# Mutating a nanobody against a cysteine-rich small domain protein

## The starting design

The starting design is a 125-residue nanobody set against a cysteine-rich small domain-containing protein from Pseudomonadota, whose sequence here may be a single domain. Every structure and outcome below is computed, and nothing has been measured.

Target: MQPKDTTTNEAYKGFTNSDCPFYPCHPGVKREFNCLFCYCPLSALECPGNYQVFVSANGVTRKDCSACTLPHDGYRQSWNFIQKWLERPVHWRGLPQTRRYPQQPENALPDETTGA

Starting nanobody: DVQLVESGGGSVQAGGSLRLSCAASGKTDYLLMMGWFRQAPGKEREGVAAGNTFFGPTYYADSVKGRFTVSLDNAENTVYLQMNSLKPEDTALYYCAAIDLHDYLYTHRGRFSYWGQGTQVTVSS

Here is the predicted structure of the unmutated complex.
């Protein structure tokens, strides 16, 4: 699917629903709050998100993504991230997240021991 | 495999500026983060600055905050380090490093798996 020829804007990359009763549903979003991926396309996939694992009332293992900001932090940024990640989809193994994908300046690096 | 090549090192007087570049080549489609490390003689290698390919800078060492700026050009698979207000203490061999998606997802922690050969930065007083 391609953008219609009537516009060159990037409005399709995100929007903010500030009238949502849950807004803002993810703490720590620093850029435009992107509601486009409220139901994250990566939910059933291996992803770099900050999620925890829980078992729903009907016995299904699921991700709790309430602390994750990756699909919500900026329109262009989160759009580009989601599009790239979906190029190589891998089914989620149902396991806890042991790694994070940092998005903001912090006083810590990812693990640097490889190559030392 | 990914190859990283640094450039832009050299000698400069204290207070001066240098801009380092690191170009990635090979299987670069899935690079997630790129960054800079440095090692002075007799010291351990330390992280300087890093950024992720979608959200920009993620790390600066306290010793370089406000003086150094990391930036990434995803179209060129290149990371830059703009170094301003250089001090003799910044003298070191500067290494570019990178993490790809598969290493990040399938190791215990994300690790910098690719390293350049280094470029020397010398700051005279």
């Amino acid at each position: 699917m391609q953008p219609k020829d009537t516009t060159t804007n990037e409005a399709y990359k995100g929007f903010t629903n500030s009238d949502c009763p849950f807004y803002p549903c993810h703490p720590g979003v620093k850029r435009e709050f992107n509601c486009l991926f409220c139901y994250c396309p990566l939910s059933a996939l291996e992803c770099p998100g900050n999620y925890q694992v829980f078992v729903s009332a009907n016995g299904v293992t699921r991700k709790d993504c309430s602390a994750c900001t990756l699909p919500h932090d900026g329109y262009r940024q989160s759009w580009n991230f989601i599009q790239k990640w979906l190029e190589r989809p891998v089914h989620w193994r149902g396991l806890p997240q042991t790694r994070r994908y940092p998005q903001q300046p912090e006083n810590a690096l990812p693990d640097e021991t490889t190559g030392a | 495999d990914v190859q990283l090549v640094e450039s832009g090192g050299g000698s400069v007087q204290a207070g001066g500026s240098l801009r380092l570049s690191c170009a990635a080549s090979g299987k670069t489609d899935y690079l997630l983060m790129m960054g800079w490390f440095r090692q002075a003689p007799g010291k351990e290698r330390e992280g300087v600055a890093a950024g992720n390919t979608f959200f920009g800078p993620t790390y600066y060492a306290d010793s370089v905050k406000g003086r150094f700026t990391v930036s990434l050009d995803n179209a060129e698979n290149t990371v830059y380090l703009q170094m301003n207000s250089l001090k003799p203490e910044d003298t070191a061999l500067y290494y570019c490093a990178a993490i790809d998606l598969h290493d990040y997802l399938y190791t215990h922690r994300g690790r910098f798996s690719y390293w350049g050969q280094g470029t020397q930065v010398t700051v005279s007083s």

Residues are numbered sequentially along each chain, without an antibody numbering scheme, and all mutations are in the binder.

The binder's Phe54 and Phe55, in CDR2, lie against a helical face of the target that includes Phe81 and Lys84. Its CDR1 residues Leu32 and Met33 meet target Tyr101, in a long C-terminal loop. CDR3 reaches both helical Trp85 and that loop, with binder Arg111 and Phe112 beside the target's acidic tail.

## Step 1: F54Y + H102Y + R111E

This combination scores far below the starting design. No reliable pose emerges, so only the old contacts offer clues. F54Y adds a hydroxyl to a ring lying against target Asn80, Phe81 and Lys84, while H102Y enlarges a CDR3 residue that grazes target Arg88. R111E puts a negative charge near target Asp111, a plausible source of repulsion.

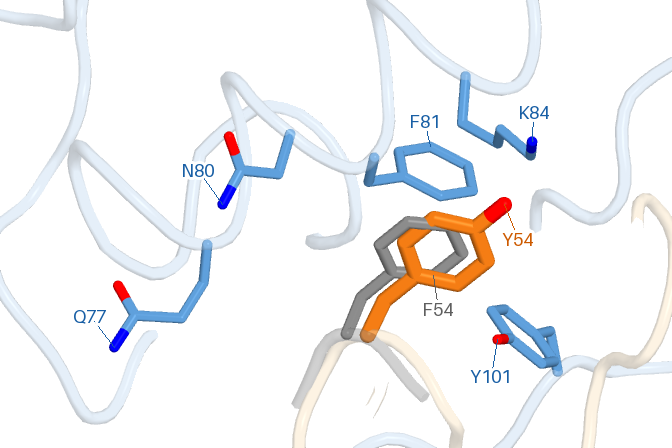
F54Y near target Phe81 and Lys84, overlaid on the earlier pose, with the old side chain gray, the new one orange and target residues blue. Dashes in these pictures mark polar contacts in a single prediction; only those that persist from model to model count as bonds in the text.

## Step 2: L32F + P57A + R111L

Predicted binding is much weaker with these mutations, and the binder cannot be placed with confidence. L32F adds bulk where leucine meets target Trp85 and Tyr101, and P57A loosens CDR2 at the edge of the interface. R111L removes a positive charge beside the target's acidic tail, which may be costly, though its effect is not isolated.

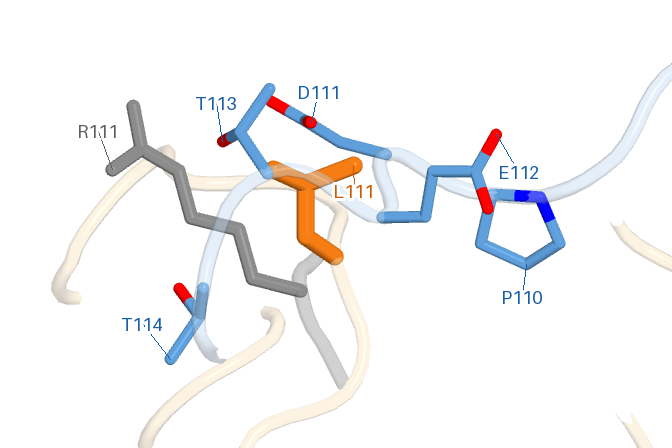
R111L beside target Asp111, Glu112 and Thr114, overlaid on the earlier pose.

## Step 3: F55L + T58G + T107A

The modelled interaction gets far weaker, and the pose becomes uncertain. Binder Phe55 reaches target Arg31, Leu70, Gln77, Phe81 and Gln103, a span that leucine may be too small to cover. T58G removes a side chain lying along target Pro102 to Gln104, whereas binder Thr107 has no lasting contact to lose.

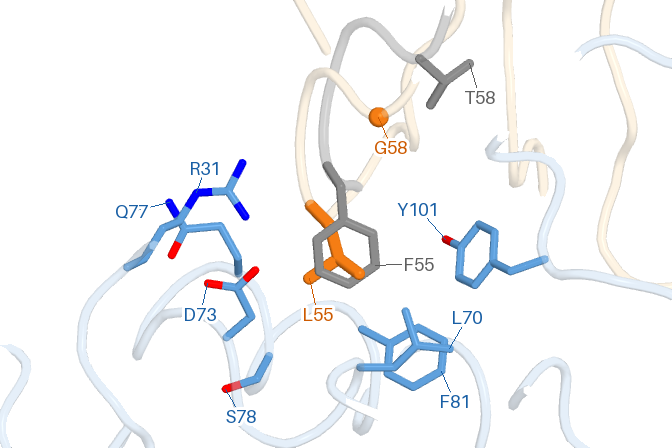
F55L and T58G, with target Arg31, Leu70, Gln77 and Phe81.

## Step 4: L32F + N52D + P57Y

This variant scores above the starting design and becomes the best design so far. Where proline only brushed the target, Tyr57 hydrogen bonds to target Asp73 and rests against Pro102 and Gln103. Binder Asp52 trades asparagine's bond to the target's Pro102 backbone for one to Tyr101. Binder Phe32 touches target Tyr101 and Pro102, giving up Trp85 and a backbone bond.

The pose shifts, bringing binder Phe55 against target Asp73 and Tyr101. The new polar contacts in CDR2 plausibly help, but the three mutations share the credit.

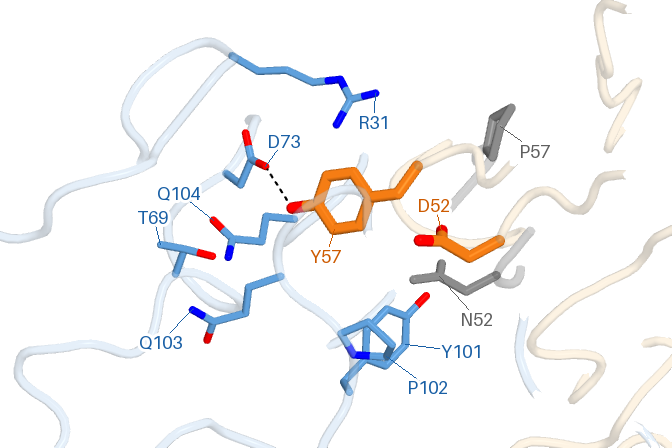
P57Y and N52D, with target Asp73, Tyr101, Pro102 and Gln103.

## Step 5: F32L + Y59D

Predicted binding is essentially unchanged, so the step 4 design stays. The restored Leu32 keeps contact with target Tyr101, and neighbouring Met33 picks up target Pro102. Binder Asp59 retains target Pro105 but loses tyrosine's contacts with Glu106 and Leu109. Neither ring appears essential in this setting, although opposing effects could cancel.

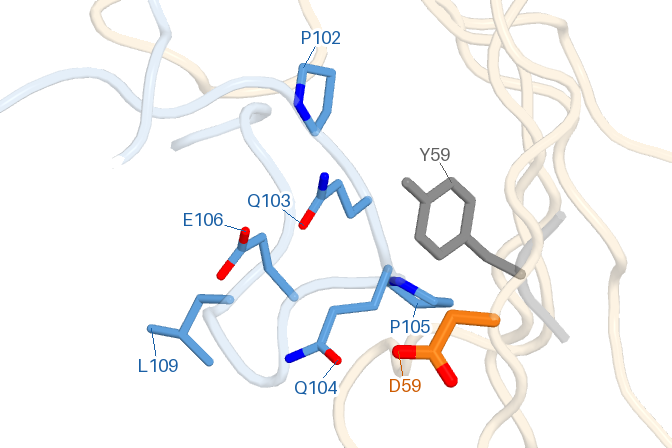
Y59D alongside target Pro105, Glu106 and Leu109.

## Step 6: G56L + Y57K + H108S

These mutations score far below the best design so far and yield no dependable pose. Y57K removes the tyrosine linking target Asp73 to Pro102 and Gln103. Lysine could pair with an aspartate, but offers no flat ring. G56L may strain or crowd CDR2 near target Arg31, while H108S changes a residue only lightly touching target Arg99.

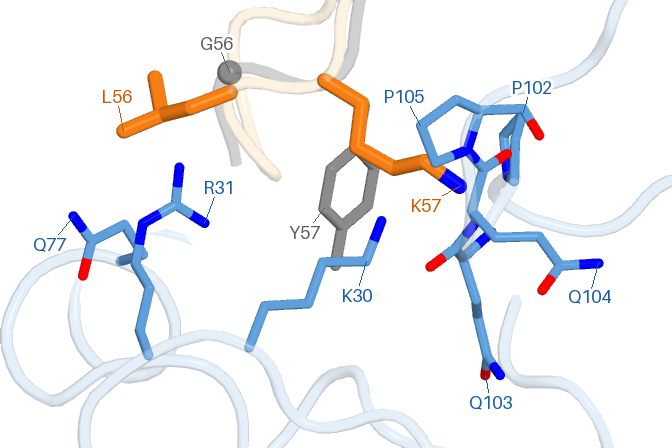
Y57K and G56L near target Arg31, Pro102 and Gln103, overlaid on the earlier pose.

## Step 7: Y30D + F32L + H102Y

The modelled interaction gets stronger, and all three mutations are carried forward. In CDR1, Tyr30 lay against target Lys84 and Arg88 and hydrogen bonded to Glu87. Asp30 instead forms a salt bridge with Lys84, although it sits close to the like-charged Glu87. Binder Tyr102 makes fuller contact with target Arg88 than histidine did, and Leu32 keeps phenylalanine's partners.

An acid and an aromatic ring seem well matched to this basic patch. H102Y was also present in step 1, a reminder that a mutation cannot be judged by its group's result alone.

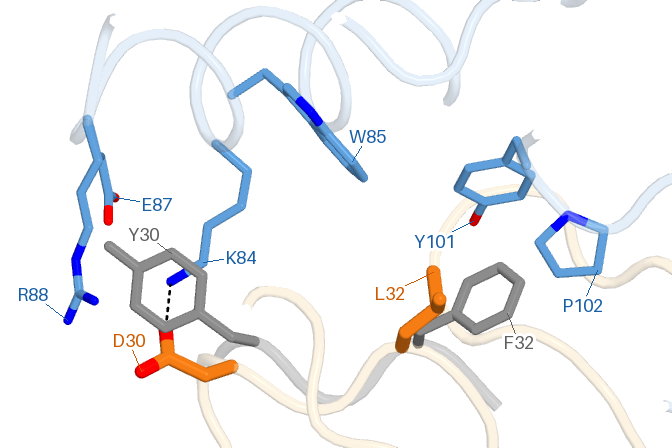
Y30D and F32L, with target Lys84, Glu87, Arg88 and Tyr101.

## Step 8: T53D + Y57R + L105V

Predicted binding falls sharply, leaving no trustworthy pose. Binder Tyr57 again gives way to a flexible cation, sacrificing the ring that meets target Tyr101 and Gln103. L105V shortens a CDR3 side chain nestled against target Pro48 and Trp85. T53D adds charge next to binder Asp52, at a position without stable target contact. Any of these could contribute.

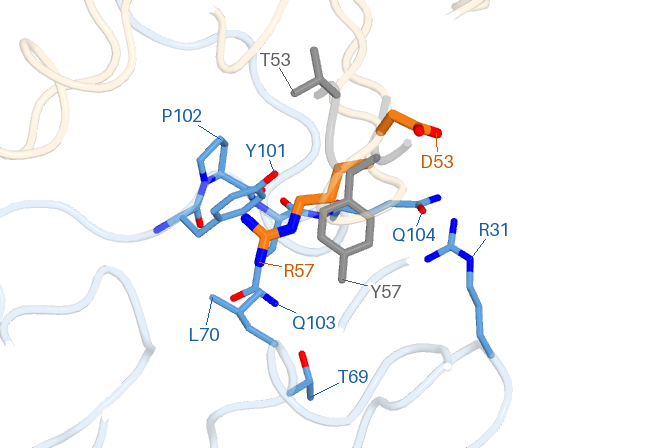
Y57R and T53D near target Arg31, Tyr101 and Gln103, overlaid on the earlier pose.

## Step 9: D29E + F55Q + T58M

This set scores far below the step 7 design, with the binder's placement unresolved. F55Q puts a polar amide where the ring touches target Leu70, Phe81, Tyr101 and their neighbours. It is the likeliest cause, since binder Asp29 bonds to target Lys84 through its backbone and Thr58 no longer has a steady partner. Together with step 3, this suggests that position 55 needs its ring.

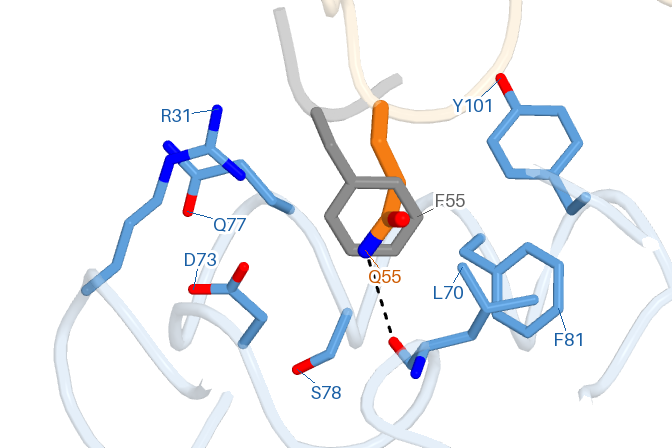
F55Q among target Leu70, Gln77, Phe81 and Tyr101.

## Step 10: F54W + Y106L

With this pair, predicted binding is stronger, and the variant takes over as the best design so far. Binder Trp54 keeps phenylalanine's partners, target Asn80, Phe81, Lys84 and Tyr101, presumably covering them more fully. In CDR3, Tyr106 only skimmed target Trp85 and Arg88, whereas Leu106 settles against Trp85 and Val90, a good nonpolar match.

Elsewhere, binder Tyr57 gains a hydrogen bond to target Gln103, and binder Tyr102 gains one to the target's Lys84 backbone. Binder Asp30 also escapes its close approach to target Glu87.

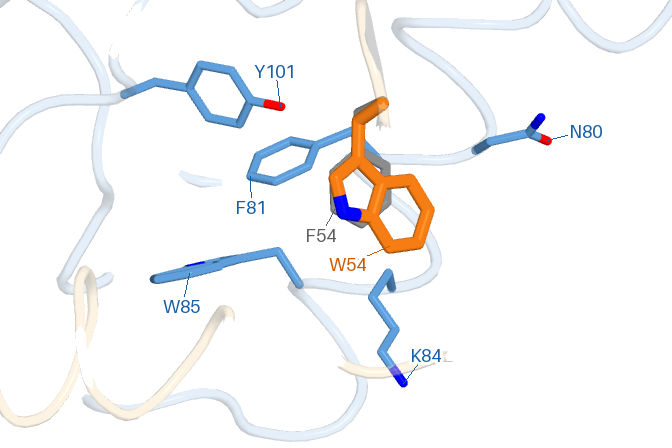
F54W against target Asn80, Phe81, Lys84 and Tyr101.

## Step 11: G56W + Y104E + R109E

The modelled interaction gets much weaker. Binder Glu104 contacts target Tyr101 and hydrogen bonds to it, but abandons tyrosine's hold on Arg99. Binder Glu109, formerly a peripheral arginine, bonds to target Arg99 through its backbone, and Trp56 finds no steady partner, much like the glycine that only grazed Arg31.

The pose shifts, and binder Asp52 and Phe55 both lose target Tyr101. The new bonds apparently do not repay that loss.

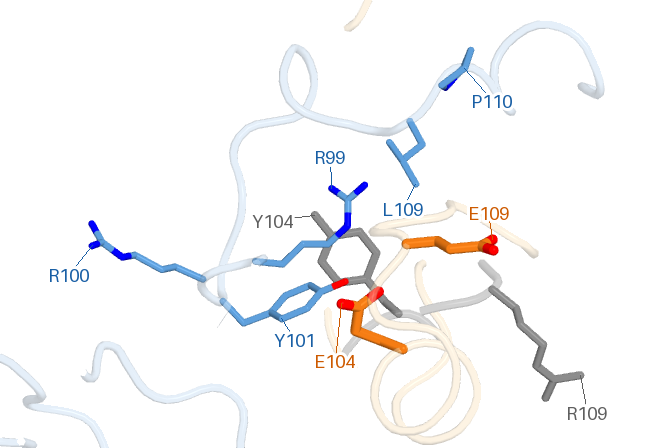
Y104E and R109E near target Arg99, Arg100 and Tyr101.

## Step 12: L101M + L106Y + F112H

This variant scores below the best design so far. Binder Met101 adds target Phe81 to leucine's contacts with Lys84 and Trp85, but the returning Tyr106 loses target Val90. His112 hardly reaches target Pro110, where phenylalanine lay against both Pro110 and Glu112.

Binder Met33 and Phe37 also lose contacts with the tail. Salt bridges appear from binder Asp30 to target Arg88 and from binder Arg111 to target Glu112, yet the lost packing seems to matter more.

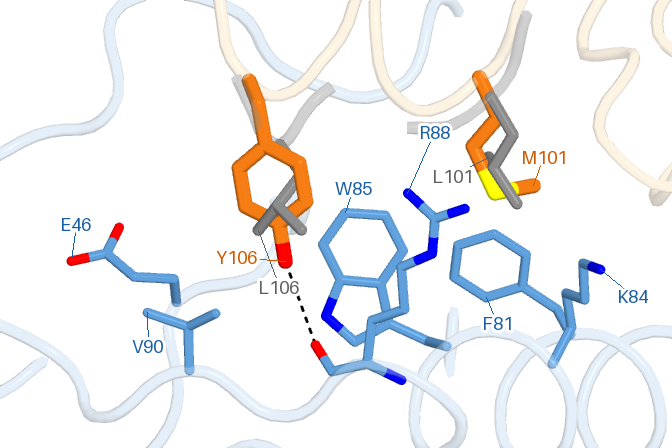
L101M and L106Y, with target Phe81, Trp85 and Val90.

## Step 13: L106G + R111Q

Predicted binding is weaker here. Glycine leaves binder position 106 without its contacts to target Trp85 and Val90, and neutral Gln111 keeps target Thr113 but loses Thr114. The hydrogen bonds that binder Tyr57 and Tyr102 gained in step 10 also disappear. Steps 10, 12 and 13 are all consistent with a preference for leucine at 106, though none changes it alone.

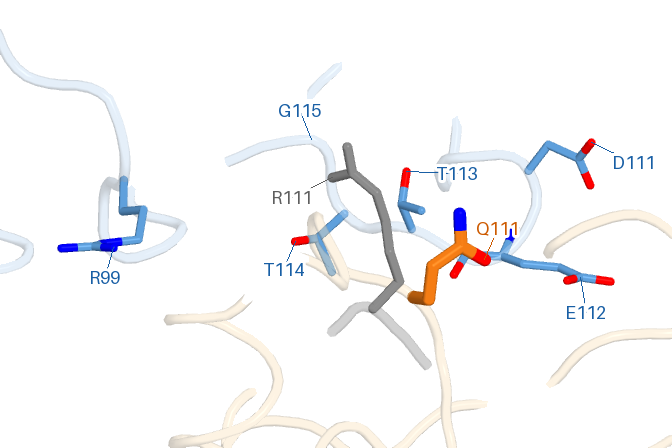
R111Q beside target Glu112, Thr113 and Thr114.

## Step 14: G56A + T58N + Y59R

The variant scores far below the step 10 design and has no credible pose. Binder Tyr59 now hydrogen bonds to the target backbone at Pro102 and Gln103 and touches Leu109, so it may be harder to replace than in step 5. Binder Gly56 and Thr58 make only glancing contacts, but changing them could distort CDR2.

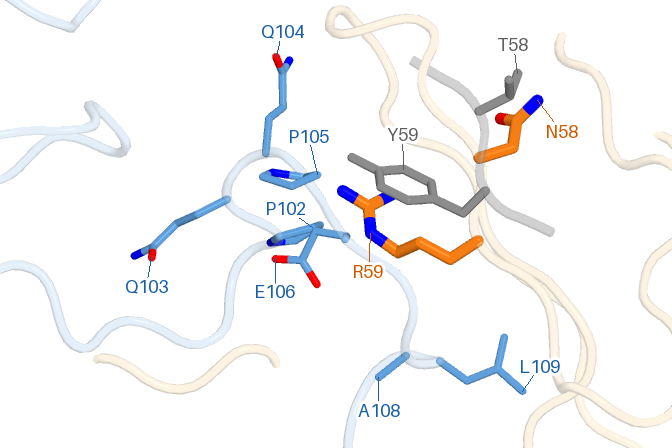
Y59R and T58N along the target loop from Pro102 to Leu109.

## Step 15: D52S + Y59S + R111T

Again the modelled interaction gets far weaker, and no pose can be trusted. Each mutation shortens a contacting side chain. Serine may not reach target Tyr101 as binder Asp52 does, nor the target backbone as Tyr59 does. Thr111 gives up arginine's length and charge beside target Thr113 and Thr114.

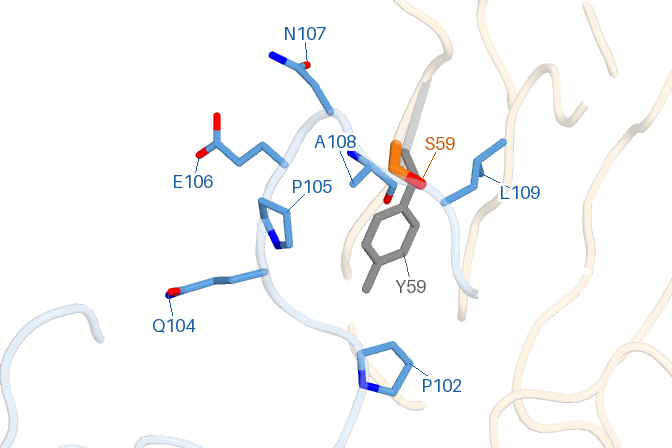
Y59S near target Pro102 and Leu109, overlaid on the earlier pose.

## Step 16: Y59F + Y102K + Y104E

Replacing these three tyrosines makes predicted binding much weaker. Binder Phe59 still touches target Pro102 and Leu109 but, lacking a hydroxyl, loses the bonds to the target backbone. Lys102 gives up tyrosine's contacts with target Lys84, Trp85 and Arg88, perhaps through charge repulsion. Glu104 lets go of target Arg99 despite its complementary charge. The pose shifts, and binder Leu106 loses target Trp85.

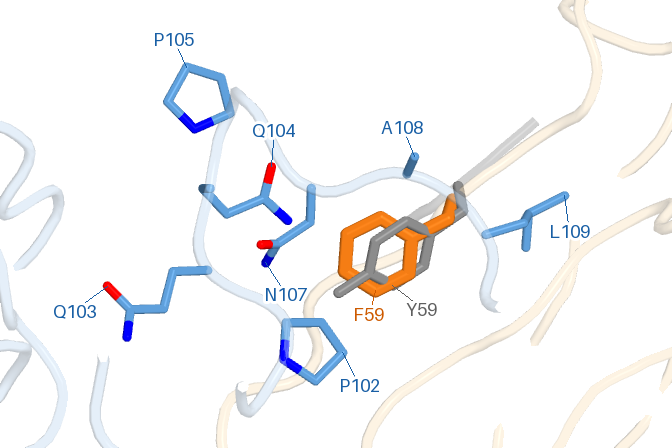
Y59F beside target Pro102, Gln103 and Leu109.

## The final design

The best design overall comes from step 10 and carries Y30D + N52D + F54W + P57Y + H102Y + Y106L. It scores far above the start, and its predicted interface is moderately confident.

Final nanobody: DVQLVESGGGSVQAGGSLRLSCAASGKTDDLLMMGWFRQAPGKEREGVAAGDTWFGYTYYADSVKGRFTVSLDNAENTVYLQMNSLKPEDTALYYCAAIDLYDYLLTHRGRFSYWGQGTQVTVSS

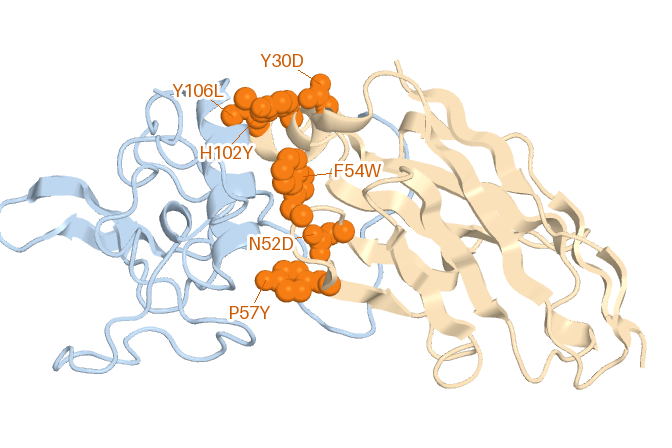
The whole final complex, with the target pale blue, the binder pale orange and side chains that differ from the start as orange spheres.

## What this target wants from a binder

Because the mutations came in groups, each preference is an inference. The predictions favor an aromatic CDR2 that joins the target's helical face to its long loop. Binder Trp54 and Phe55 cover target Phe81 and Tyr101, Asp52 hydrogen bonds to that tyrosine, and Tyr57 and Tyr59 combine ring contacts with hydrogen bonds around target Asp73, Pro102 and Gln103.

Around target Trp85 they favor nonpolar side chains, with binder Leu101, Leu105 and Leu106 gathered there. The target's basic residues suit an acid at binder position 30, facing Lys84, and tyrosines at 102 and 104, against Arg88 and Arg99. Along the acidic tail, they favor keeping binder Arg111 and Phe112.

The changes to avoid are those seen only in lower-scoring variants: replacing Gly56, removing the ring at 55, putting cations at 57, 59 or 102, placing glutamate at 104, or substituting Arg111. An added salt bridge or hydrogen bond is not enough in these models when established packing is lost.